Side-chain substitutions in a minibinder directed at a Pseudomonas DUF3077 protein

The target was a DUF3077 domain-containing protein from Pseudomonas. Its site was a largely helical surface on which aliphatic side chains were interspersed with polar and charged ones. All structures and effects described here were predicted, and none rests on measurement.

Target sequence: MNSQNTELGVTPLLTNSSEFHFVGERPFFTVLAGIPVADALREASCFLAAGEAILTKALDGGLSVDEVFGIKLLMATAKALVDSSTAPIQFGNRQGGAK

Starting minibinder, 87 residues: PDLEFEDMIEQLAEAIEILSQLIRAIRSFLEEIEDDEEGGDGREIFEMLAEFETQATEVLDFLLELFAKIAEFGTDFDDDDDDDDDD

A model of the two together, with the target as the first chain:
């Protein structure tokens, strides 16, 4: 039932888990449940900013296949952080987890 | 408190802005590669970036939809007058 053992009366909205970076049908990564949604969204912004910075710098020096892969992974991570936050925002989840 | 929703909206708006900038950078690269395209690696990079641009655009649409939903929560109750206090 409760994934969290402590309720302090004021708890933030918390993420659900969100799997990403699939190889075949297996995810290599997951966003953990129970992270404050505001923090998850802040991190999503940071990952997108990193991707934009790498691509912008590559305008001067060129872009490799490995760099495209890295930027795609940064964006997939940001999307997963947002995905983990959607239902908690809509339904007010402050327990962290599948409810 | 109510600062939680303001923080979430701010972070989501920032993510939307940054992703828009990323999409513009992708499109600039796609145009440059098309102009200088020779055989070899240029074509592979072009195909990867074109797929990436599509994926990034879909994520942007998703973020905009989520942002609109959060804004509806704020406007359903919030001040249609002026002062926005925390109660």
């Amino acid at each position: 039932m409760n994934s969290q053992n402590t309720e302090l009366g004021v708890t933030p909205l918390l993420t659900n888990s969100s799997e990403f970076h699939f190889v075949g049908e297996r995810p290599f990564f997951t966003v953990l449940a129970g992270i404050p949604v505001a923090d998850a969204l802040r991190e999503a912004s940071c990952f997108l900013a990193a991707g934009e910075a790498i691509l912008t710098k590559a305008l001067d020096g060129g872009l490799s296949v490995d760099e495209v892969f890295g930027i795609k992974l940064l964006m997939a991570t940001a999307k997963a952080l947002v995905d983990s936050s959607t239902a908690p925002i809509q339904f007010g989840n402050r327990q962290g987890g599948a409810k | 408190p109510d600062l939680e929703f303001e923080d979430m909206i701010e972070q989501l708006a920032e993510a939307i802005e940054i992703l828009s900038q990323l999409i513009r950078a992708i499109r600039s690269f796609l145009e440059e590669i098309e102009d200088d395209e020779e055989g070899g690696d240029g074509r592979e990079i072009f195909e990867m970036l074109a797929e990436f641009e599509t994926q990034a655009t879909e994520v942007l649409d998703f973020l905009l939809e989520l942002f609109a939903k959060i804004a509806e929560f704020g406007t359903d109750f919030d001040d249609d007058d002026d002062d926005d206090d925390d109660d």

Helix 1 of the binder ran along the target from Val37 to Leu63, and helix 2 returned along it from Leu63 to Ile89. Each step introduced substitutions into the baseline, the best binder obtained up to that point.

1. Adding D7Y, Q11W, I18R and I26L to helix 1 was predicted to weaken binding, and the baseline was kept. The variant could not be placed reliably on the target. Binder Ile18 had rested against target Ser45, Leu48 and Ala49, a mostly nonpolar patch that may suit a charged arginine poorly, although no substitution was tested separately.

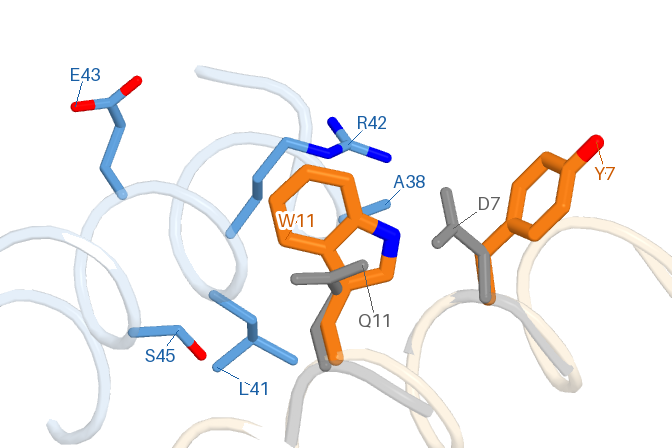
Q11W and D7Y overlaid on the baseline pose near target Ala38, Leu41, Arg42 and Ser45, with old side chains gray, new ones orange and target residues blue. Only one of the repeated predictions is pictured each time, with dashes for its possible hydrogen bonds; the discussion ignores those that don't recur across predictions.

2. Next to the baseline, the variant with E32M, F52I, L63E and L66F was modelled to bind worse, and it was discarded. Its binding mode was uncertain. Binder Leu63 had covered target Val82, so a carboxylate beside that nonpolar side chain was one possible cause.

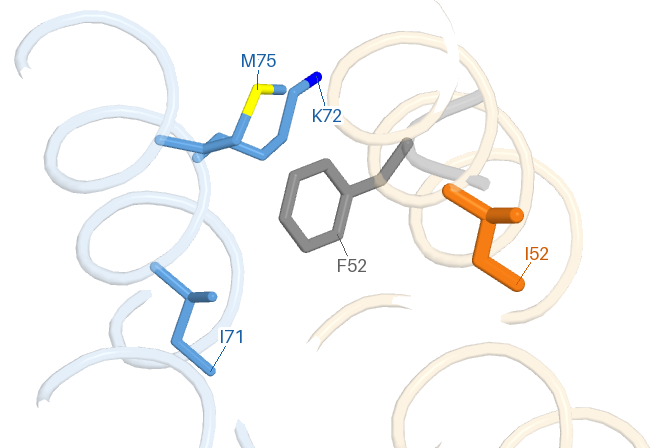
F52I overlaid on the baseline pose, with target Ile71, Lys72 and Met75.

3. The E14A and G74L pair helped predicted binding and was carried forward. The contacts did not explain this: binder residue 14 only grazed target Ser45 before and after, and binder residue 74 made no lasting contact. Both new residues favor helices, which may have steadied the binder.

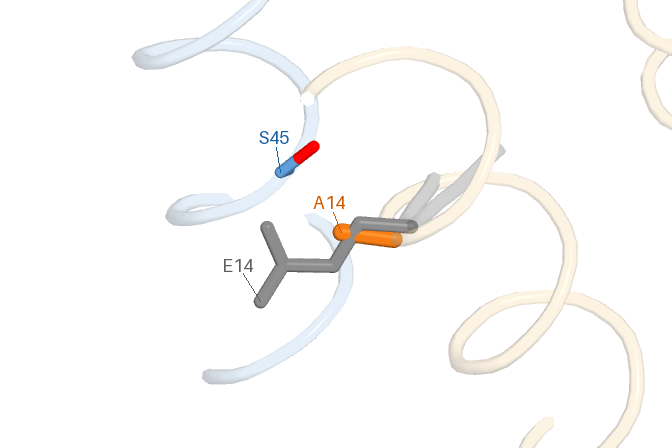
E14A beside target Ser45.

4. The computed outcome of A15L and F29L was a loss of binding, and neither was retained. Binder Leu15 added contacts with target Ala44 and Leu48, but binder Leu29 no longer reached target Leu63 as the phenylalanine had. The binder also shifted, drawing its Met8 away from target Ala38 and Leu41 and loosening its Glu4 against target Leu13. The aromatic ring may have helped hold helix 1 in place.

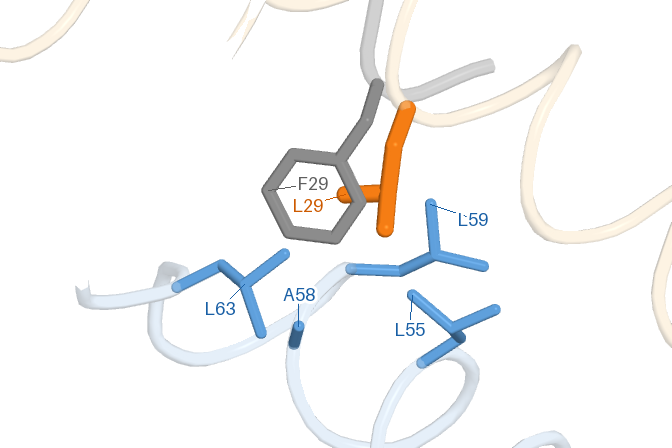
F29L among target Leu55, Ala58, Leu59 and Leu63.

5. Introducing F52Y and Q55A into helix 2 was expected to make binding far weaker, so the baseline stood. No dependable complex emerged. Binder Phe52 had lain against target Ile71, Lys72 and Met75, where a tyrosine hydroxyl might lack a partner. Removing binder Gln55, which had only brushed that patch, could also have contributed.

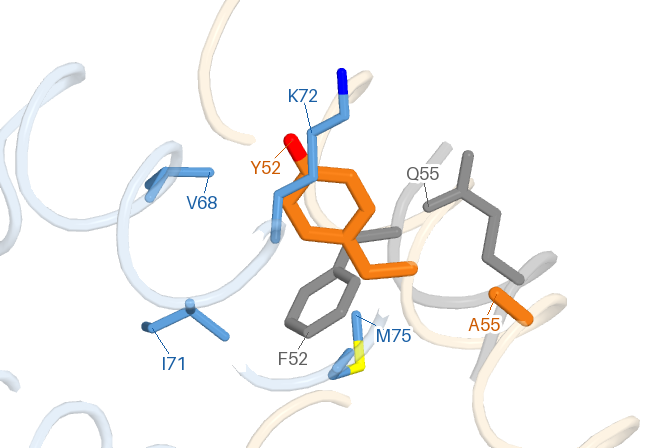
F52Y and Q55A with target Val68, Ile71, Lys72 and Met75.

6. The variant with I18L, F52I and K69R was predicted to bind better than the baseline and replaced it. Binder Leu18 kept target Ala49 while exchanging Leu48 for Ser45, and binder Ile52 preserved the phenylalanine's contacts. Binder Arg69 settled against target Gln90, which the lysine had scarcely reached. Credit could not be divided, but position 52 evidently did not require a ring, and F52I, discarded in step 2, was acceptable in different company.

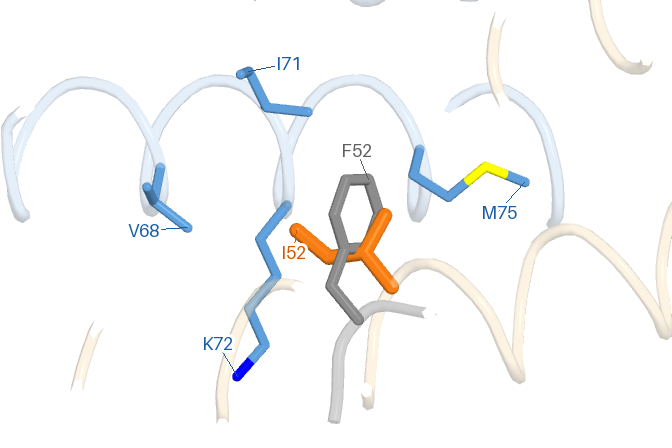
F52I with target Val68, Ile71, Lys72 and Met75.

7. Together, L19F, A25G, F29E and E51K hurt predicted binding severely and were rejected. With no trustworthy pose, only the old contacts offered clues. Binder Glu51 had formed a salt bridge with target Lys72, which a lysine would probably repel. F29E put a charge where the binder had met a leucine-rich patch, and glycine may have loosened helix 1 opposite target Leu55.

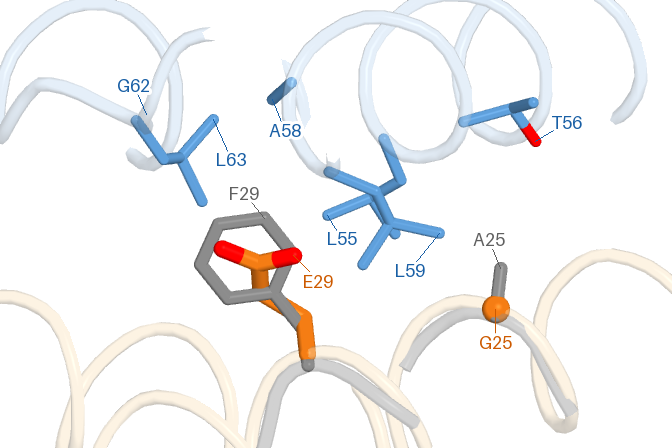
F29E and A25G overlaid on the baseline pose, with target Leu55, Ala58, Leu59 and Leu63.

8. The result of A15Q, L22F, D41E and L63R was a large loss of modelled binding, leaving the baseline unchanged. The variant's placement was unresolved. Binder Ala15 and Leu22 had faced target Ser45 and Glu52, respectively. A rigid ring at binder position 22 may have fitted poorly, as may a charge opposite target Val82.

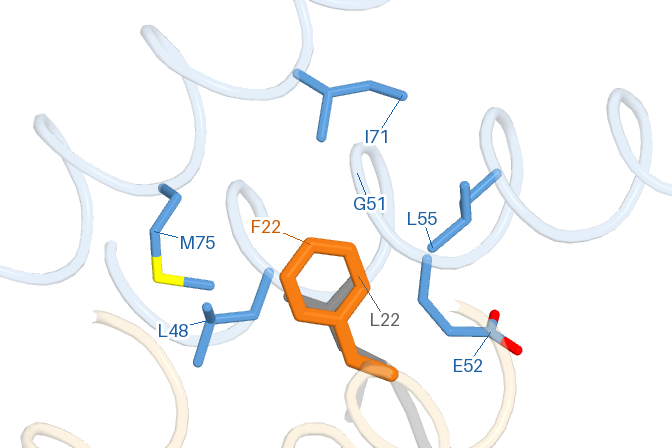
L22F amid target Leu48, Gly51, Glu52, Leu55 and Met75.

9. Adding F29E, V59L and L63A was predicted to weaken binding, and the set was dropped. Binder Glu29 kept only target Leu59 from the patch that the phenylalanine had covered, and binder Ala63 lost target Val82. Binder Leu59 reached target Ala78 and Val82 while leaving Met75, but this apparently did not offset the lost nonpolar contact.

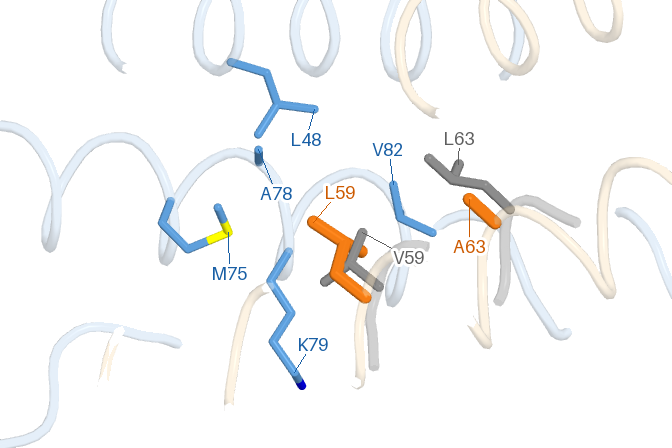
V59L and L63A with target Met75, Ala78, Lys79 and Val82.

10. Compared with the baseline, the E47D and A56S variant was computed to bind worse and was set aside. Binder residue 47 still had no stable contact, and binder residue 56 still skimmed target Met75. Elsewhere, binder Ile52 lost target Met75, and binder Ala15 lost its backbone hydrogen bond to target Ser45. Aspartate and serine are poorer helix formers than the residues they replaced, suggesting an indirect effect.

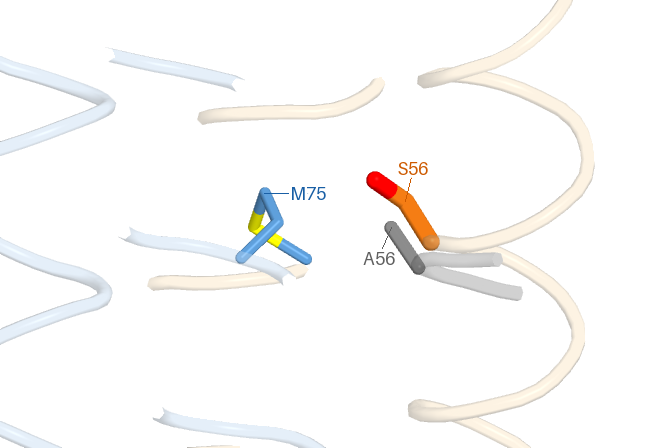
A56S beside target Met75.

11. The combination of M8I, Q11P and Q21Y was about neutral for predicted binding and was not adopted. Contact with target Ala38 passed from binder residue 8 to Pro11, while binder Tyr21 met target Glu52 as the glutamine had. Binder Glu4 lost its hydrogen bond to the backbone of target Leu13. The largely preserved packing may explain why even a proline was tolerated.

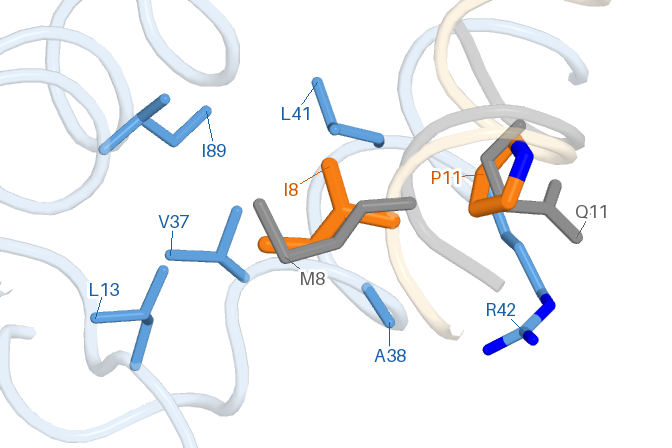
M8I and Q11P with target Leu13, Val37, Ala38, Leu41, Arg42 and Ile89.

12. The outcome of A25L was a large gain in predicted binding, and the variant became the baseline. Binder Ala25 had touched only target Leu55, whereas leucine spanned Leu55 and Leu59. Binder Leu22 also regained contact with target Leu55. The gain belonged to this substitution alone, probably because the longer side chain buried more of the leucine-rich patch.

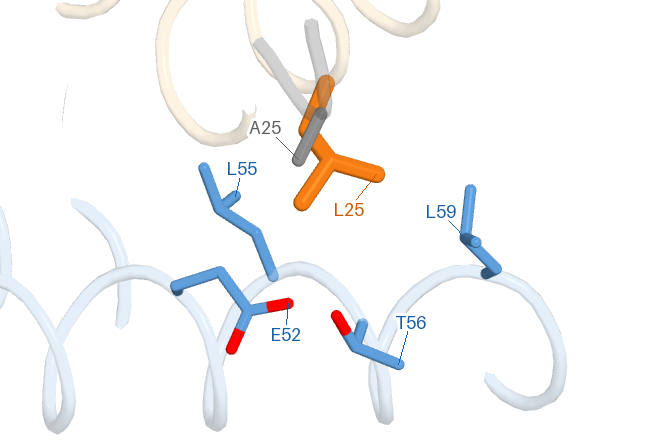
A25L with target Glu52, Leu55, Thr56 and Leu59.

13. Introducing I26V, F29P and E44P was expected to make binding much weaker, and none was kept. No reliable arrangement was found. The prolines replaced binder Phe29, on the leucine-rich patch, and binder Glu44, beside target Val65. Because proline lacks a backbone amide hydrogen, distortion of the helices may have compounded the loss of the ring.

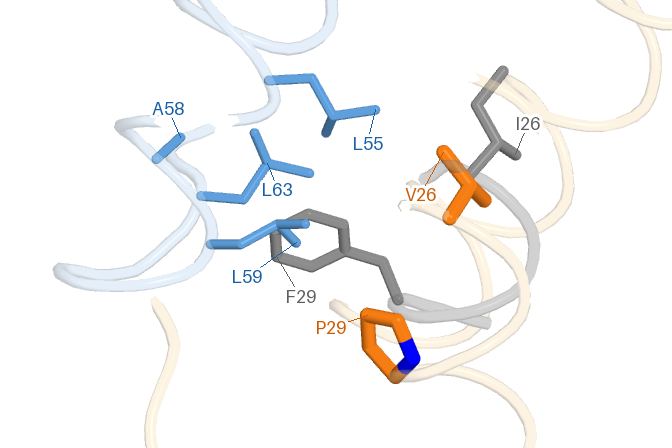
F29P and I26V with target Leu55, Ala58, Leu59 and Leu63.

14. The D7R and E58Q variant was modelled to bind about as well as the baseline, which was retained. Binder Arg7 gave up the aspartate's salt bridge with target Arg42, and binder residue 58 remained at the fringe of target Lys79. That salt bridge therefore seemed to contribute little.

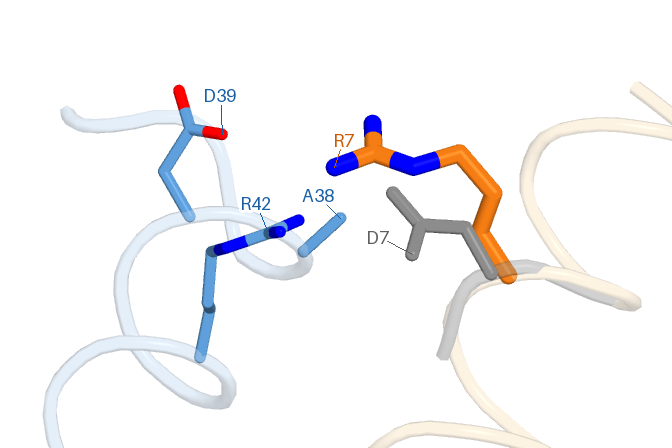
D7R near target Ala38, Asp39 and Arg42.

15. The A15I substitution was essentially neutral for computed binding and was not carried forward. Isoleucine extended to target Leu41, Ala44 and Leu48. However, binder residues 11 and 15 lost their backbone hydrogen bonds to target Ser45, and binder Leu22 left target Leu55, so gains and losses may have cancelled.

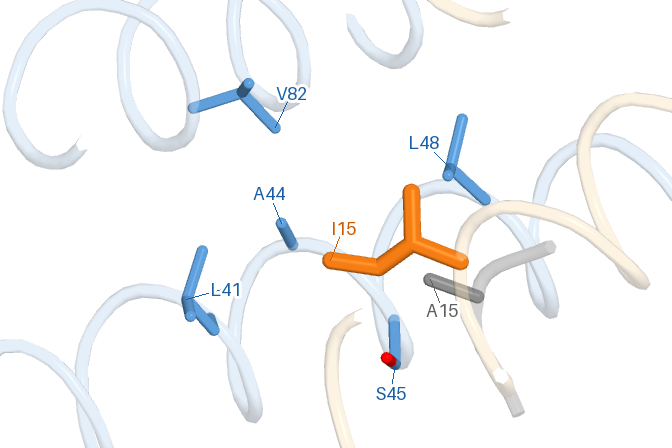
A15I with target Leu41, Ala44, Ser45 and Leu48.

16. The outcome of D7R, Q11S, L19A and L22I was a predicted gain in binding, and all entered the baseline. Binder Ala19 relinquished target Leu48 and Met75, but binder Ile22 took them up while keeping target Glu52 and Leu55. Binder Ser11 retained only target Leu41, and the salt bridge to target Arg42 again disappeared. Repacking around binder Ile22 was a plausible cause, though it was not isolated.

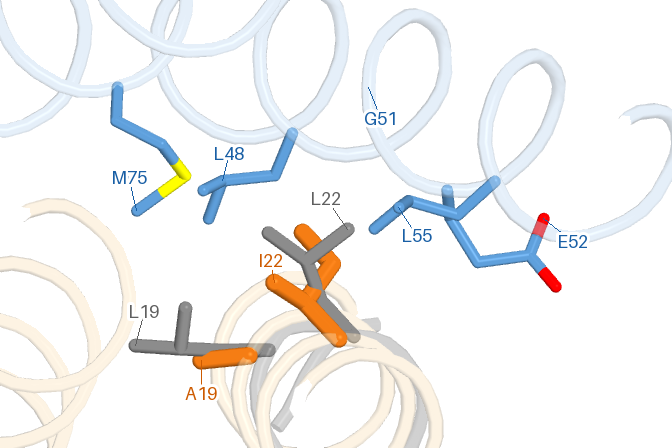
L22I and L19A with target Leu48, Glu52, Leu55 and Met75.

17. Adding F73M was predicted to make no real difference to binding, and the baseline was kept. Binder Met73 lay more fully against target Ile89 than the phenylalanine had, perhaps to little effect because binder Met8 and Ile70 already covered that residue.

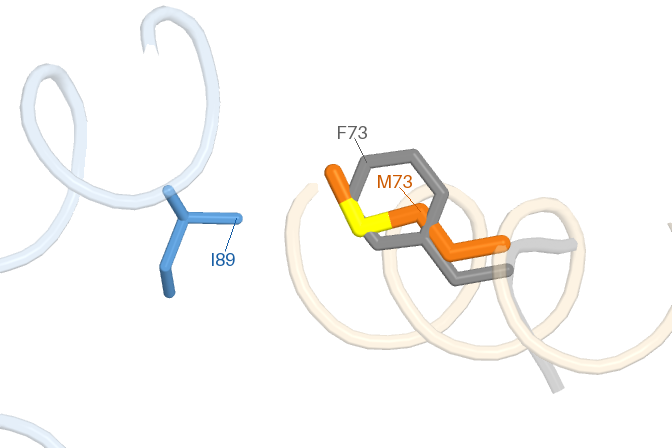
F73M beside target Ile89.

The best design came from step 16 and was predicted to bind far better than the starting minibinder, with a confidently modelled interface. It carried D7R, Q11S, E14A, I18L, L19A, L22I, A25L, F52I, K69R and G74L.

Final sequence: PDLEFERMIESLAAAIELASQIIRLIRSFLEEIEDDEEGGDGREIFEMLAEIETQATEVLDFLLELFARIAEFLTDFDDDDDDDDDD

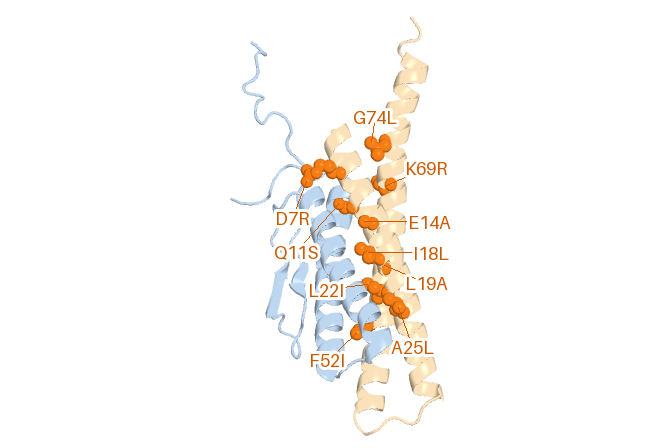
The final complex, with the target pale blue, the binder pale orange and side chains that differ from the start as orange spheres.

Overall, the predictions favored a continuous nonpolar face across both binder helices. The clearest preference was for leucine at binder position 25, which together with Phe29 covered target Leu55, Ala58, Leu59 and Leu63. Aliphatic residues at binder positions 18 and 22 suited the surface around target Leu48, and binder Met8 occupied the patch around target Val37. On helix 2, the favored design set Ile52 against target Ile71 and Met75, Leu63 against target Val82, Glu51 beside target Lys72, and Arg69 beside target Gln90. Small residues sufficed at binder positions 11, 15 and 19, and the salt bridge from position 7 appeared dispensable.

The predictions disfavored variants that replaced binder Phe29, put charge at binder positions 18 or 63, or placed tyrosine at 52 or lysine at 51. Most variants that introduced poor helix formers also fared badly. These cautions came from grouped substitutions and were therefore less certain than the preference for leucine at position 25.